# Shaping a nanobody against a spider dUTPase

The target is deoxyuridine 5'-triphosphate nucleotidohydrolase from Araneus ventricosus: MSPAPLQVDYELTQPFAVAPTVFDGESPGIDFYYPKNGIGLVIEDGRQVTINTHVIVRLSKGMVGVLMDKSSVVTHKGLKVEAGLIDTGYRGEISVVLSNLSGAQKTIKPEEPIAQMFLHVAHHHTLRKVDKIAADTNRGTRGFGTEQSVNRNNANELKKCEIL

The starting binder is a nanobody (VHH): QVQLVESGGGLVQAGGSLRLSCVVSGSTFGATALGWYRQAPGKQRELVAAIYADGDTYYVDSVKGRFTISKDNAKKTVYLQMNSLKPEDTADYFCNLNTVSSDIYSVWGQGTQVTVSS

Folding the sequences together gives this model.
Amino acid sequence: MSPAPLQVDYELTQPFAVAPTVFDGESPGIDFYYPKNGIGLVIEDGRQVTINTHVIVRLSKGMVGVLMDKSSVVTHKGLKVEAGLIDTGYRGEISVVLSNLSGAQKTIKPEEPIAQMFLHVAHHHTLRKVDKIAADTNRGTRGFGTEQSVNRNNANELKKCEIL
Amino acid sequence: QVQLVESGGGLVQAGGSLRLSCVVSGSTFGATALGWYRQAPGKQRELVAAIYADGDTYYVDSVKGRFTISKDNAKKTVYLQMNSLKPEDTADYFCNLNTVSSDIYSVWGQGTQVTVSS
């Protein structure tokens, strides 16, 4: 029924790097961790830090990685992962950018989870500029939990559409 | 100015115990992360144990169950109780303080030598 699981190869470039993990059978994310080479990182409110995981990955052909918040730890601490796209061909060390939005100082300790990476199929795209896109779908110009009226008296005006 | 002074190192037989102390002066002790590192000859300095403002601790795998980090806020002192010592624990041991500021600001002590004979 399902295709075989996609394989992600990983390399630890330093002895103090922590191996990424997946939870068998249930979680789509690859968890990344703070390395063991220091006592941790103190992040003041409103500040941003970059953490080198010292992990390199090799994604399967046609796949990309998206770094996202991990709700069980980073989100509960009020730390926000600034999302980053990991290209299929990227062979550098994975870095995680965290912003502290909690209102208080926070600490990240060695071996704590700091982000997860979601794998996504990457299709080839071409771009074509058009003069106008008609709002002729069920969604129309609705977005962000609001509905906006179509101005029926302006033939050149389309429904406003706000995407996430 | 922040200063760290380690003590308690020495020569000990394998299986023995030592207690290291690190006295911290010139700092807000209770709001900091404190730790012990070690460096064997010809090797990189490595983290051994840490204790945080909330009392949580961290240990590298090679010392779990044998070493205990603790602190005394009144004495501004962090301790490393080392039990069941092995020859591979032989190293210079360094106390480290990491401030609560947004800048990574480390203060190191001078080190104390631990030698474990077989």
């Amino acid at each position: 029924m399902s295709p075989a699981p996609l394989q992600v190869d990983y390399e630890l470039t330093q002895p103090f790097a922590v191996a990424p993990t997946v939870f068998d059978g249930e979680s789509p994310g690859i968890d990344f961790y703070y390395p063991k080479n220091g006592i941790g990182l103190v992040i003041e409110d409103g500040r941003q830090v970059t953490i080198n995981t010292h992990v390199i990955v090799r994604l399967s052909k046609g796949m990309v990685g998206v770094l996202m918040d991990k709700s069980s730890v980073v989100t509960h601490k009020g730390l926000k992962v600034e999302a980053g796209l990991i290209d299929t061909g990227y062979r550098g060390e994975i870095s995680v950018v965290l912003s502290n939005l909690s209102g208080a100082q926070k600490t990240i300790k060695p071996e704590e989870p700091i982000a997860q990476m979601f794998l996504h199929v990457a299709h080839h795209h071409t771009l074509r500029k058009v003069d106008k896109i008609a709002a002729d779908t069920n969604r129309g110009t609705r977005g962000f939990g609001t509905e906006q009226s179509v101005n029926r008296n302006n033939a050149n005006e389309l429904k406003k559409c706000e995407i996430l | 100015q922040v200063q760290l002074v380690e003590s308690g190192g020495g020569l000990v037989q394998a299986g023995g115990s030592l207690r290291l102390s690190c006295v911290v002066s010139g700092s807000t002790f209770g709001a900091t992360a404190l730790g012990w590192y070690r460096q064997a000859p010809g090797k990189q300095r490595e983290l051994v144990a840490a204790i945080y403002a909330d009392g949580d601790t961290y240990y590298v795998d090679s010392v779990k169950g044998r070493f205990t980090i603790s602190k005394d806020n009144a004495k501004k002192t962090v301790y490393l109780q080392m039990n069941s010592l092995k020859p591979e624990d032989t190293a210079d041991y360094f106390c480290n303080l990491n401030t609560v500021s947004s800048d990574i600001y480390s203060v190191w002590g001078q080190g104390t030598q631990v030698t474990v004979s077989s």

The site comprises the target's strand residues L41–I43, R47–V49 and T107, and its loop residues K36–G40, E44, Q105 and K109–E111. Numbering is sequential along each chain, with no antibody scheme. All structures and outcomes here are computed rather than measured. Each variant changes the incumbent, the best binder so far, and is compared with it.

## 1. Y58K and N98Q

The starting binder has no reliable pose, so neither Y58 in CDR2 nor N98 in CDR3 has known partners. Are Y58K and N98Q likely to reinforce the interaction?

No, they likely undermine it. The variant has no reliable pose either, so contacts cannot explain the result. The starting binder stays.

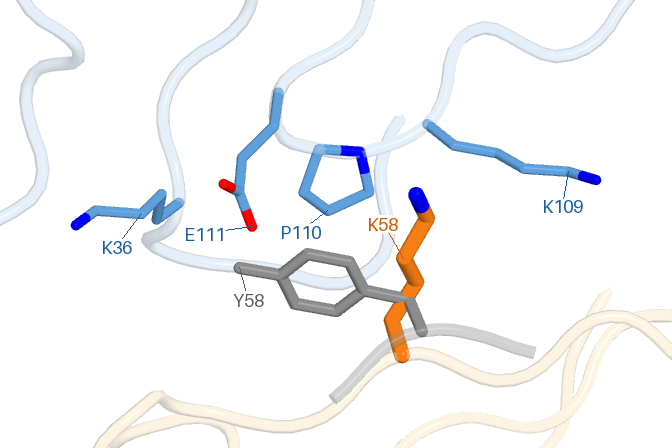
Y58K near target K36 and K109–E111, with the old side chain gray, the new one orange and the target's residues blue. Each close-up shows one of several predicted models, with close polar atoms joined by dashes; some don't hold up in repeat predictions, and the text doesn't count them.

## 2. T99R

T99, in CDR3, likewise has no known partners. Is T99R predicted to improve binding, or is it a liability?

It improves predicted binding and is carried forward. A defined pose emerges, with R99 lying against target V42 and E44, forming a salt bridge with E44 and hydrogen-bonding to Q105. Arginine's reach and positive charge probably supply an anchor that threonine cannot.

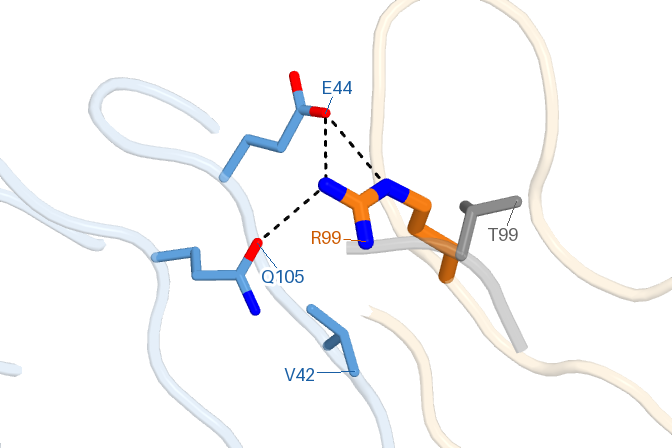
T99R with target V42, E44 and Q105, the two binders superimposed.

## 3. S101N

S101, in CDR3, rests against target E44 and makes a backbone hydrogen bond to R47. Indicate whether S101N raises, lowers or preserves predicted binding.

It lowers predicted binding, so S101 stays. N101 only grazes target R47, Q48 and V49. Binder R99 stops packing against target V42 and E44, and binder V100 loses its backbone pairing with E44. The larger side chain may unseat this stretch of the loop.

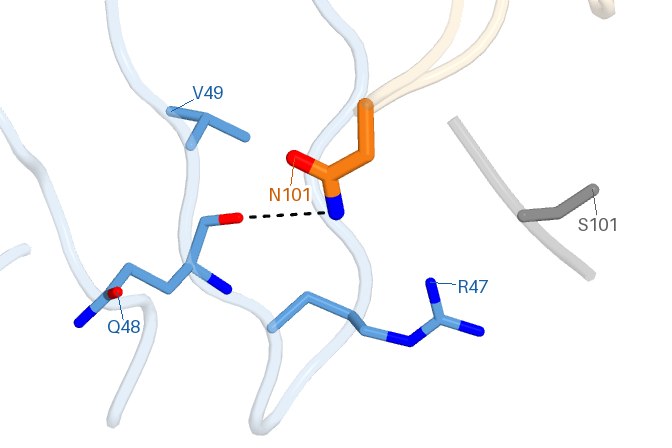
S101N with target R47, Q48 and V49, the two binders superimposed.

## 4. G35N and Y58L

G35, in CDR1, brushes target I39. Y58 lies against target P110 and E111 and hydrogen-bonds to E111. Would you expect G35N and Y58L to make a better or a worse binder?

A much worse one, by prediction, and both are dropped. No dependable pose remains. Leucine lacks tyrosine's hydrogen-bonding hydroxyl, and asparagine may crowd a spot that suits glycine, but the two effects cannot be separated.

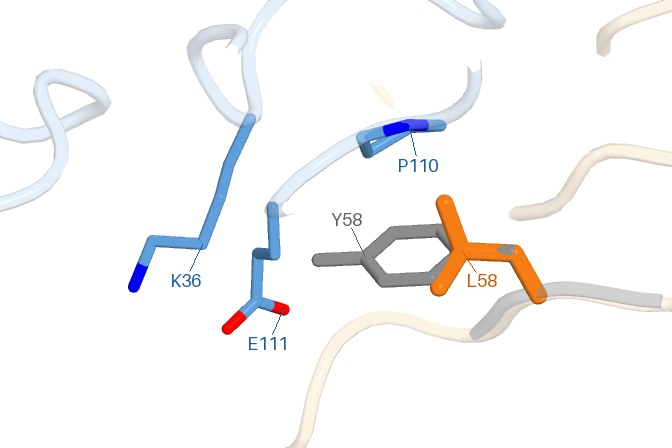
Y58L with target K36, P110 and E111, the two binders superimposed.

## 5. T32Y and S102K

T32, in CDR1, grazes target V42, and S102, in CDR3, grazes target R47. Is complex formation predicted to be favoured or disfavoured by T32Y and S102K?

It is favoured in the prediction, and this variant becomes the incumbent. Both new side chains still make only glancing contact, while binder N98 gains a hydrogen bond to the backbone of target V42. The benefit may be indirect, through loop positioning, and neither change can claim it alone.

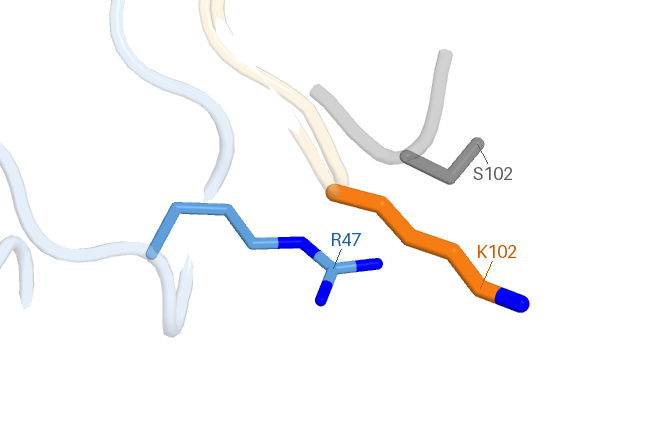
S102K with target R47.

## 6. R99Q and S101R

R99 contacts target V42, E44 and Q105, while S101 contacts E44 and R47. Are R99Q and S101R likely to reinforce the interaction?

No, they likely undermine it severely, and the incumbent stands. Q99 keeps V42 and Q105 but loses E44. R101 takes over the salt bridge, yet the backbone bond to R47 disappears. Binder N98 also lets go of target L41 and V42. A bridge to E44 is apparently not enough when the surrounding contacts suffer.

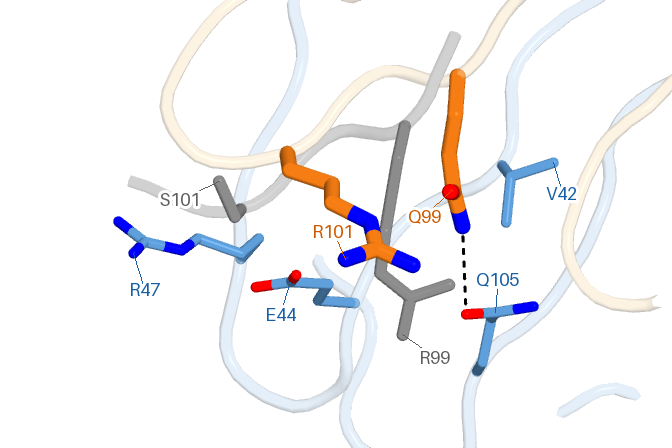
R99Q and S101R with target V42, E44, R47 and Q105.

## 7. L34D

L34, in CDR1, has only slight contact with target I39. Is L34D predicted to improve binding, or is it a liability?

It is a serious predicted liability and is discarded. D34 still grazes I39, but binder N98 loses target L41 and V42, and R99 stops packing against target E44. This position usually points into a nanobody's core, so a charge here may disturb the support for the loops.

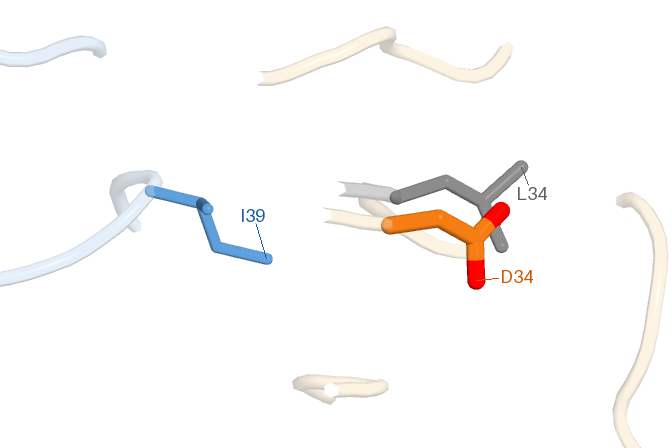
L34D with target I39.

## 8. F29L and D103G

Neither F29 in CDR1 nor D103 in CDR3 touches the target consistently. Indicate whether F29L and D103G raise, lower or preserve predicted binding.

They raise predicted binding, and both join the incumbent. Neither new residue makes steady contact. However, binder G30 gains a backbone hydrogen bond to target Q105 and binder V100 now packs against target V49, though N98 loses its bond to target V42. The loops may settle differently, with each change's share unknown.

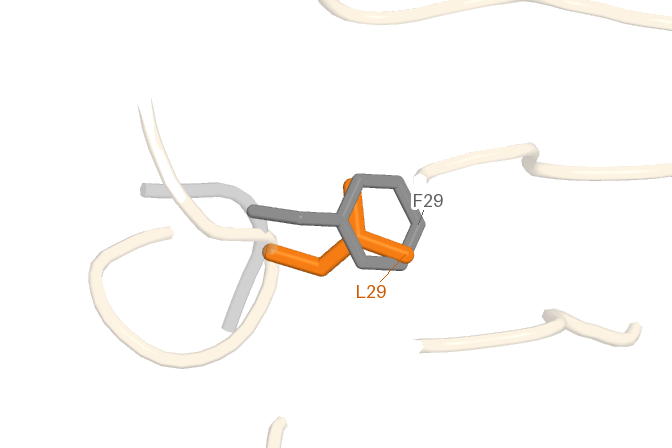
F29L, with no target residue near enough to draw.

## 9. Y52D

Y52, in CDR2, lies against target I39, T107 and K109 and hydrogen-bonds to the backbone of I39. Would you expect Y52D to make a better or a worse binder?

A worse one, by prediction, so Y52 stays. D52 retains T107 and K109 but loses I39, and binder D54 loses its salt bridge with K109. New packing of binder A33 on target L41 and binder N96 on target I39 does not compensate. Aspartate is probably too short to span this patch as tyrosine does.

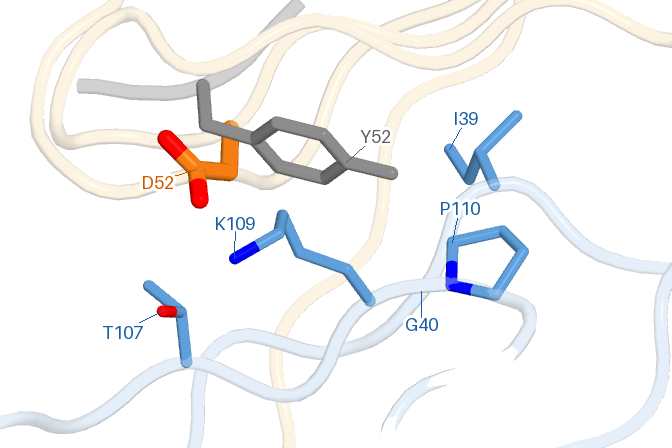
Y52D with target I39, G40, T107, K109 and P110.

## 10. N98I and S101V

N98 sits against target I39 and L41 and hydrogen-bonds to the backbone of G40. S101 still contacts target E44 and R47. Is complex formation predicted to be favoured or disfavoured by N98I and S101V?

It is strongly disfavoured in the prediction, and neither change is kept. V101 preserves serine's contacts, but I98 retains only I39. Binder R99 gains packing on target V42 while losing its E44 packing and Q105 bond. The missing amide at 98 is a plausible cause, though it is not tested alone.

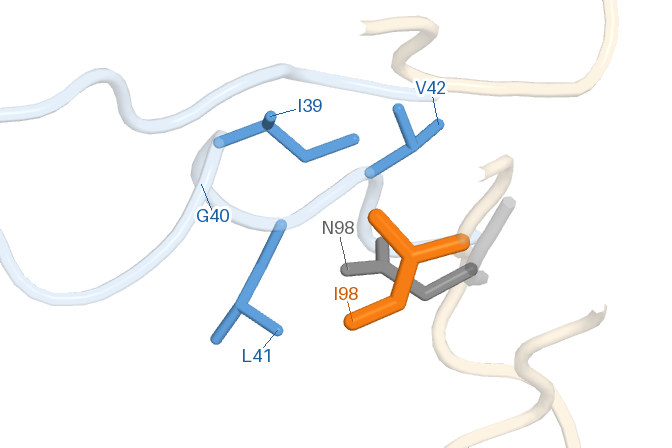
N98I with target I39, G40, L41 and V42.

## 11. A33W

A33, in CDR1, nestles against target I39. Is A33W likely to reinforce the interaction?

No, it likely undermines it badly, so A33 stays. W33 reaches target I39 through V42 and also T107, but the pose shifts. Binder G30 loses its bond to target Q105, framework Y37 stops packing on target G38 and I39, and binder D61 approaches the like-charged target E111. The bulky ring seems to win local contacts by displacing the wider interface.

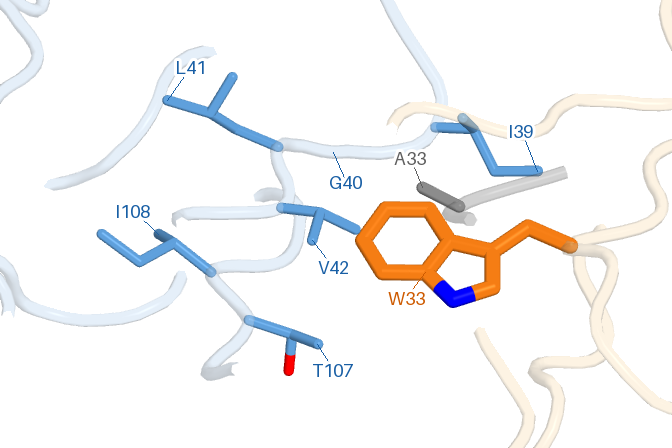
A33W with target I39–V42, T107 and I108.

## 12. Y32Q

Y32 makes only glancing contact with target V42. Is Y32Q predicted to improve binding, or is it a liability?

It is a predicted liability, and Y32 is retained. Q32 has no steady partner. The backbone bond to target Q105 passes from binder G30 to A31, and R99 gains packing on target V42, but A33 loses target I39. The aromatic ring may help hold CDR1 in position.

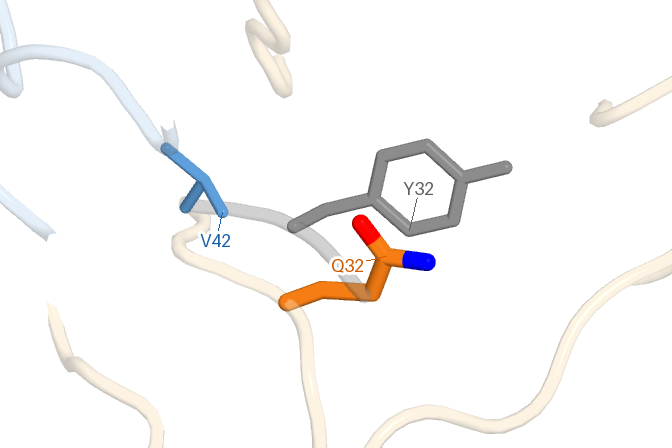
Y32Q with target V42.

## 13. G35V and R99K

G35 brushes target I39, while R99 packs and forms a salt bridge with target E44 and hydrogen-bonds to Q105. Indicate whether G35V and R99K raise, lower or preserve predicted binding.

They lower predicted binding sharply and are dropped. The model no longer settles on a pose. Lysine keeps the charge but offers fewer hydrogen-bonding options than arginine, and valine adds bulk at 35. Either could be responsible.

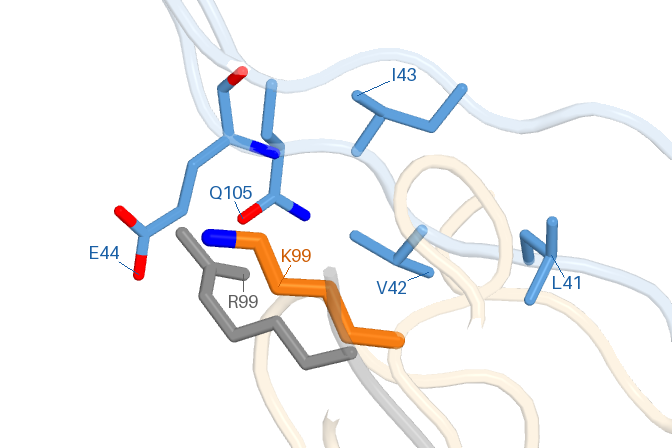
R99K with target L41–E44 and Q105, the two binders superimposed.

## 14. L34P and D56Y

L34 grazes target I39, and D56, in CDR2, forms a salt bridge with target K109. Would you expect L34P and D56Y to make a better or a worse binder?

A far worse one, by prediction, and the incumbent stands. The variant has no trustworthy pose. Proline may distort the backbone at 34, and tyrosine removes a charge partner for K109, but neither effect is isolated.

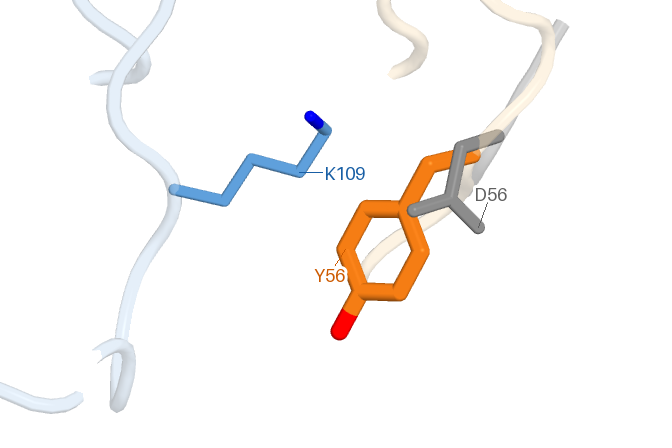
D56Y with target K109.

## 15. A33M and N98L

A33 rests on target I39, and N98 contacts target I39, G40 and L41. Is complex formation predicted to be favoured or disfavoured by A33M and N98L?

It is strongly disfavoured in the prediction, and both are discarded. M33 adds contact with target V42, but L98 merely brushes I39. Binder G30 loses its bond to target Q105, and Y37 loses its G38 packing and its bond to the I39 backbone on the target. Bulk at 33 and the loss of the amide at 98 may both contribute.

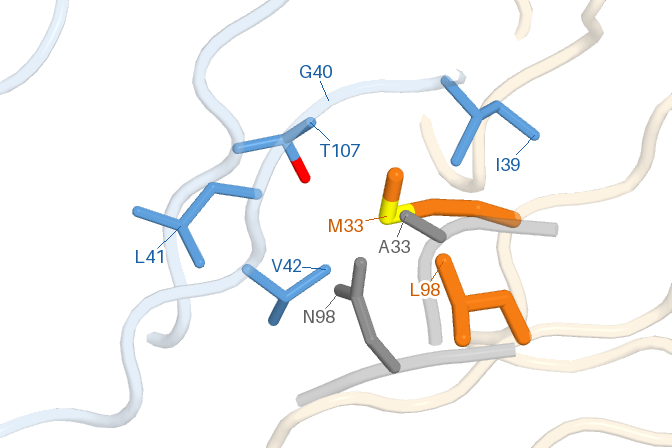
A33M and N98L with target I39–V42 and T107.

## The resulting design

The best design is variant 8, carrying F29L, T32Y, T99R, S102K and D103G: QVQLVESGGGLVQAGGSLRLSCVVSGSTLGAYALGWYRQAPGKQRELVAAIYADGDTYYVDSVKGRFTISKDNAKKTVYLQMNSLKPEDTADYFCNLNRVSKGIYSVWGQGTQVTVSS

Its interface is modelled with confidence, and its predicted binding is far better than the starting binder's.

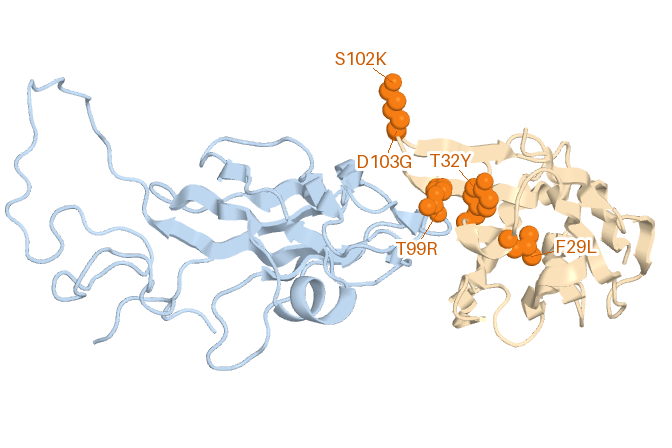
The whole complex, with the target pale blue, the binder pale orange and side chains that differ from the start as orange spheres.

## What this target wants

The predictions favour a close fit around target I39, provided by binder A33, Y37, L47, A50, Y52 and N98. Tyrosines 37 and 52 and asparagine 98 combine packing with hydrogen bonds to the target's backbone. Nearby, binder D54 and D56 offer negative charges to target K109, and Y58 covers P110 and E111.

In CDR3, the favoured arrangement has arginine at 99 for target E44 and Q105, and a small serine at 101. Between them, hydrophobic V100 packs against target L41, I43 and V49 and pairs with the backbone of V42 and E44. Binder I104 also covers V49, and in CDR1 the G30 backbone bonds to target Q105.

The predictions argue against bulk at binder position 33, aspartate at 34 or 52, asparagine at 101, and trading the ring at 32 for glutamine. Replacing G35, D56, Y58, N98 or R99 also looks risky, though that evidence comes from paired changes.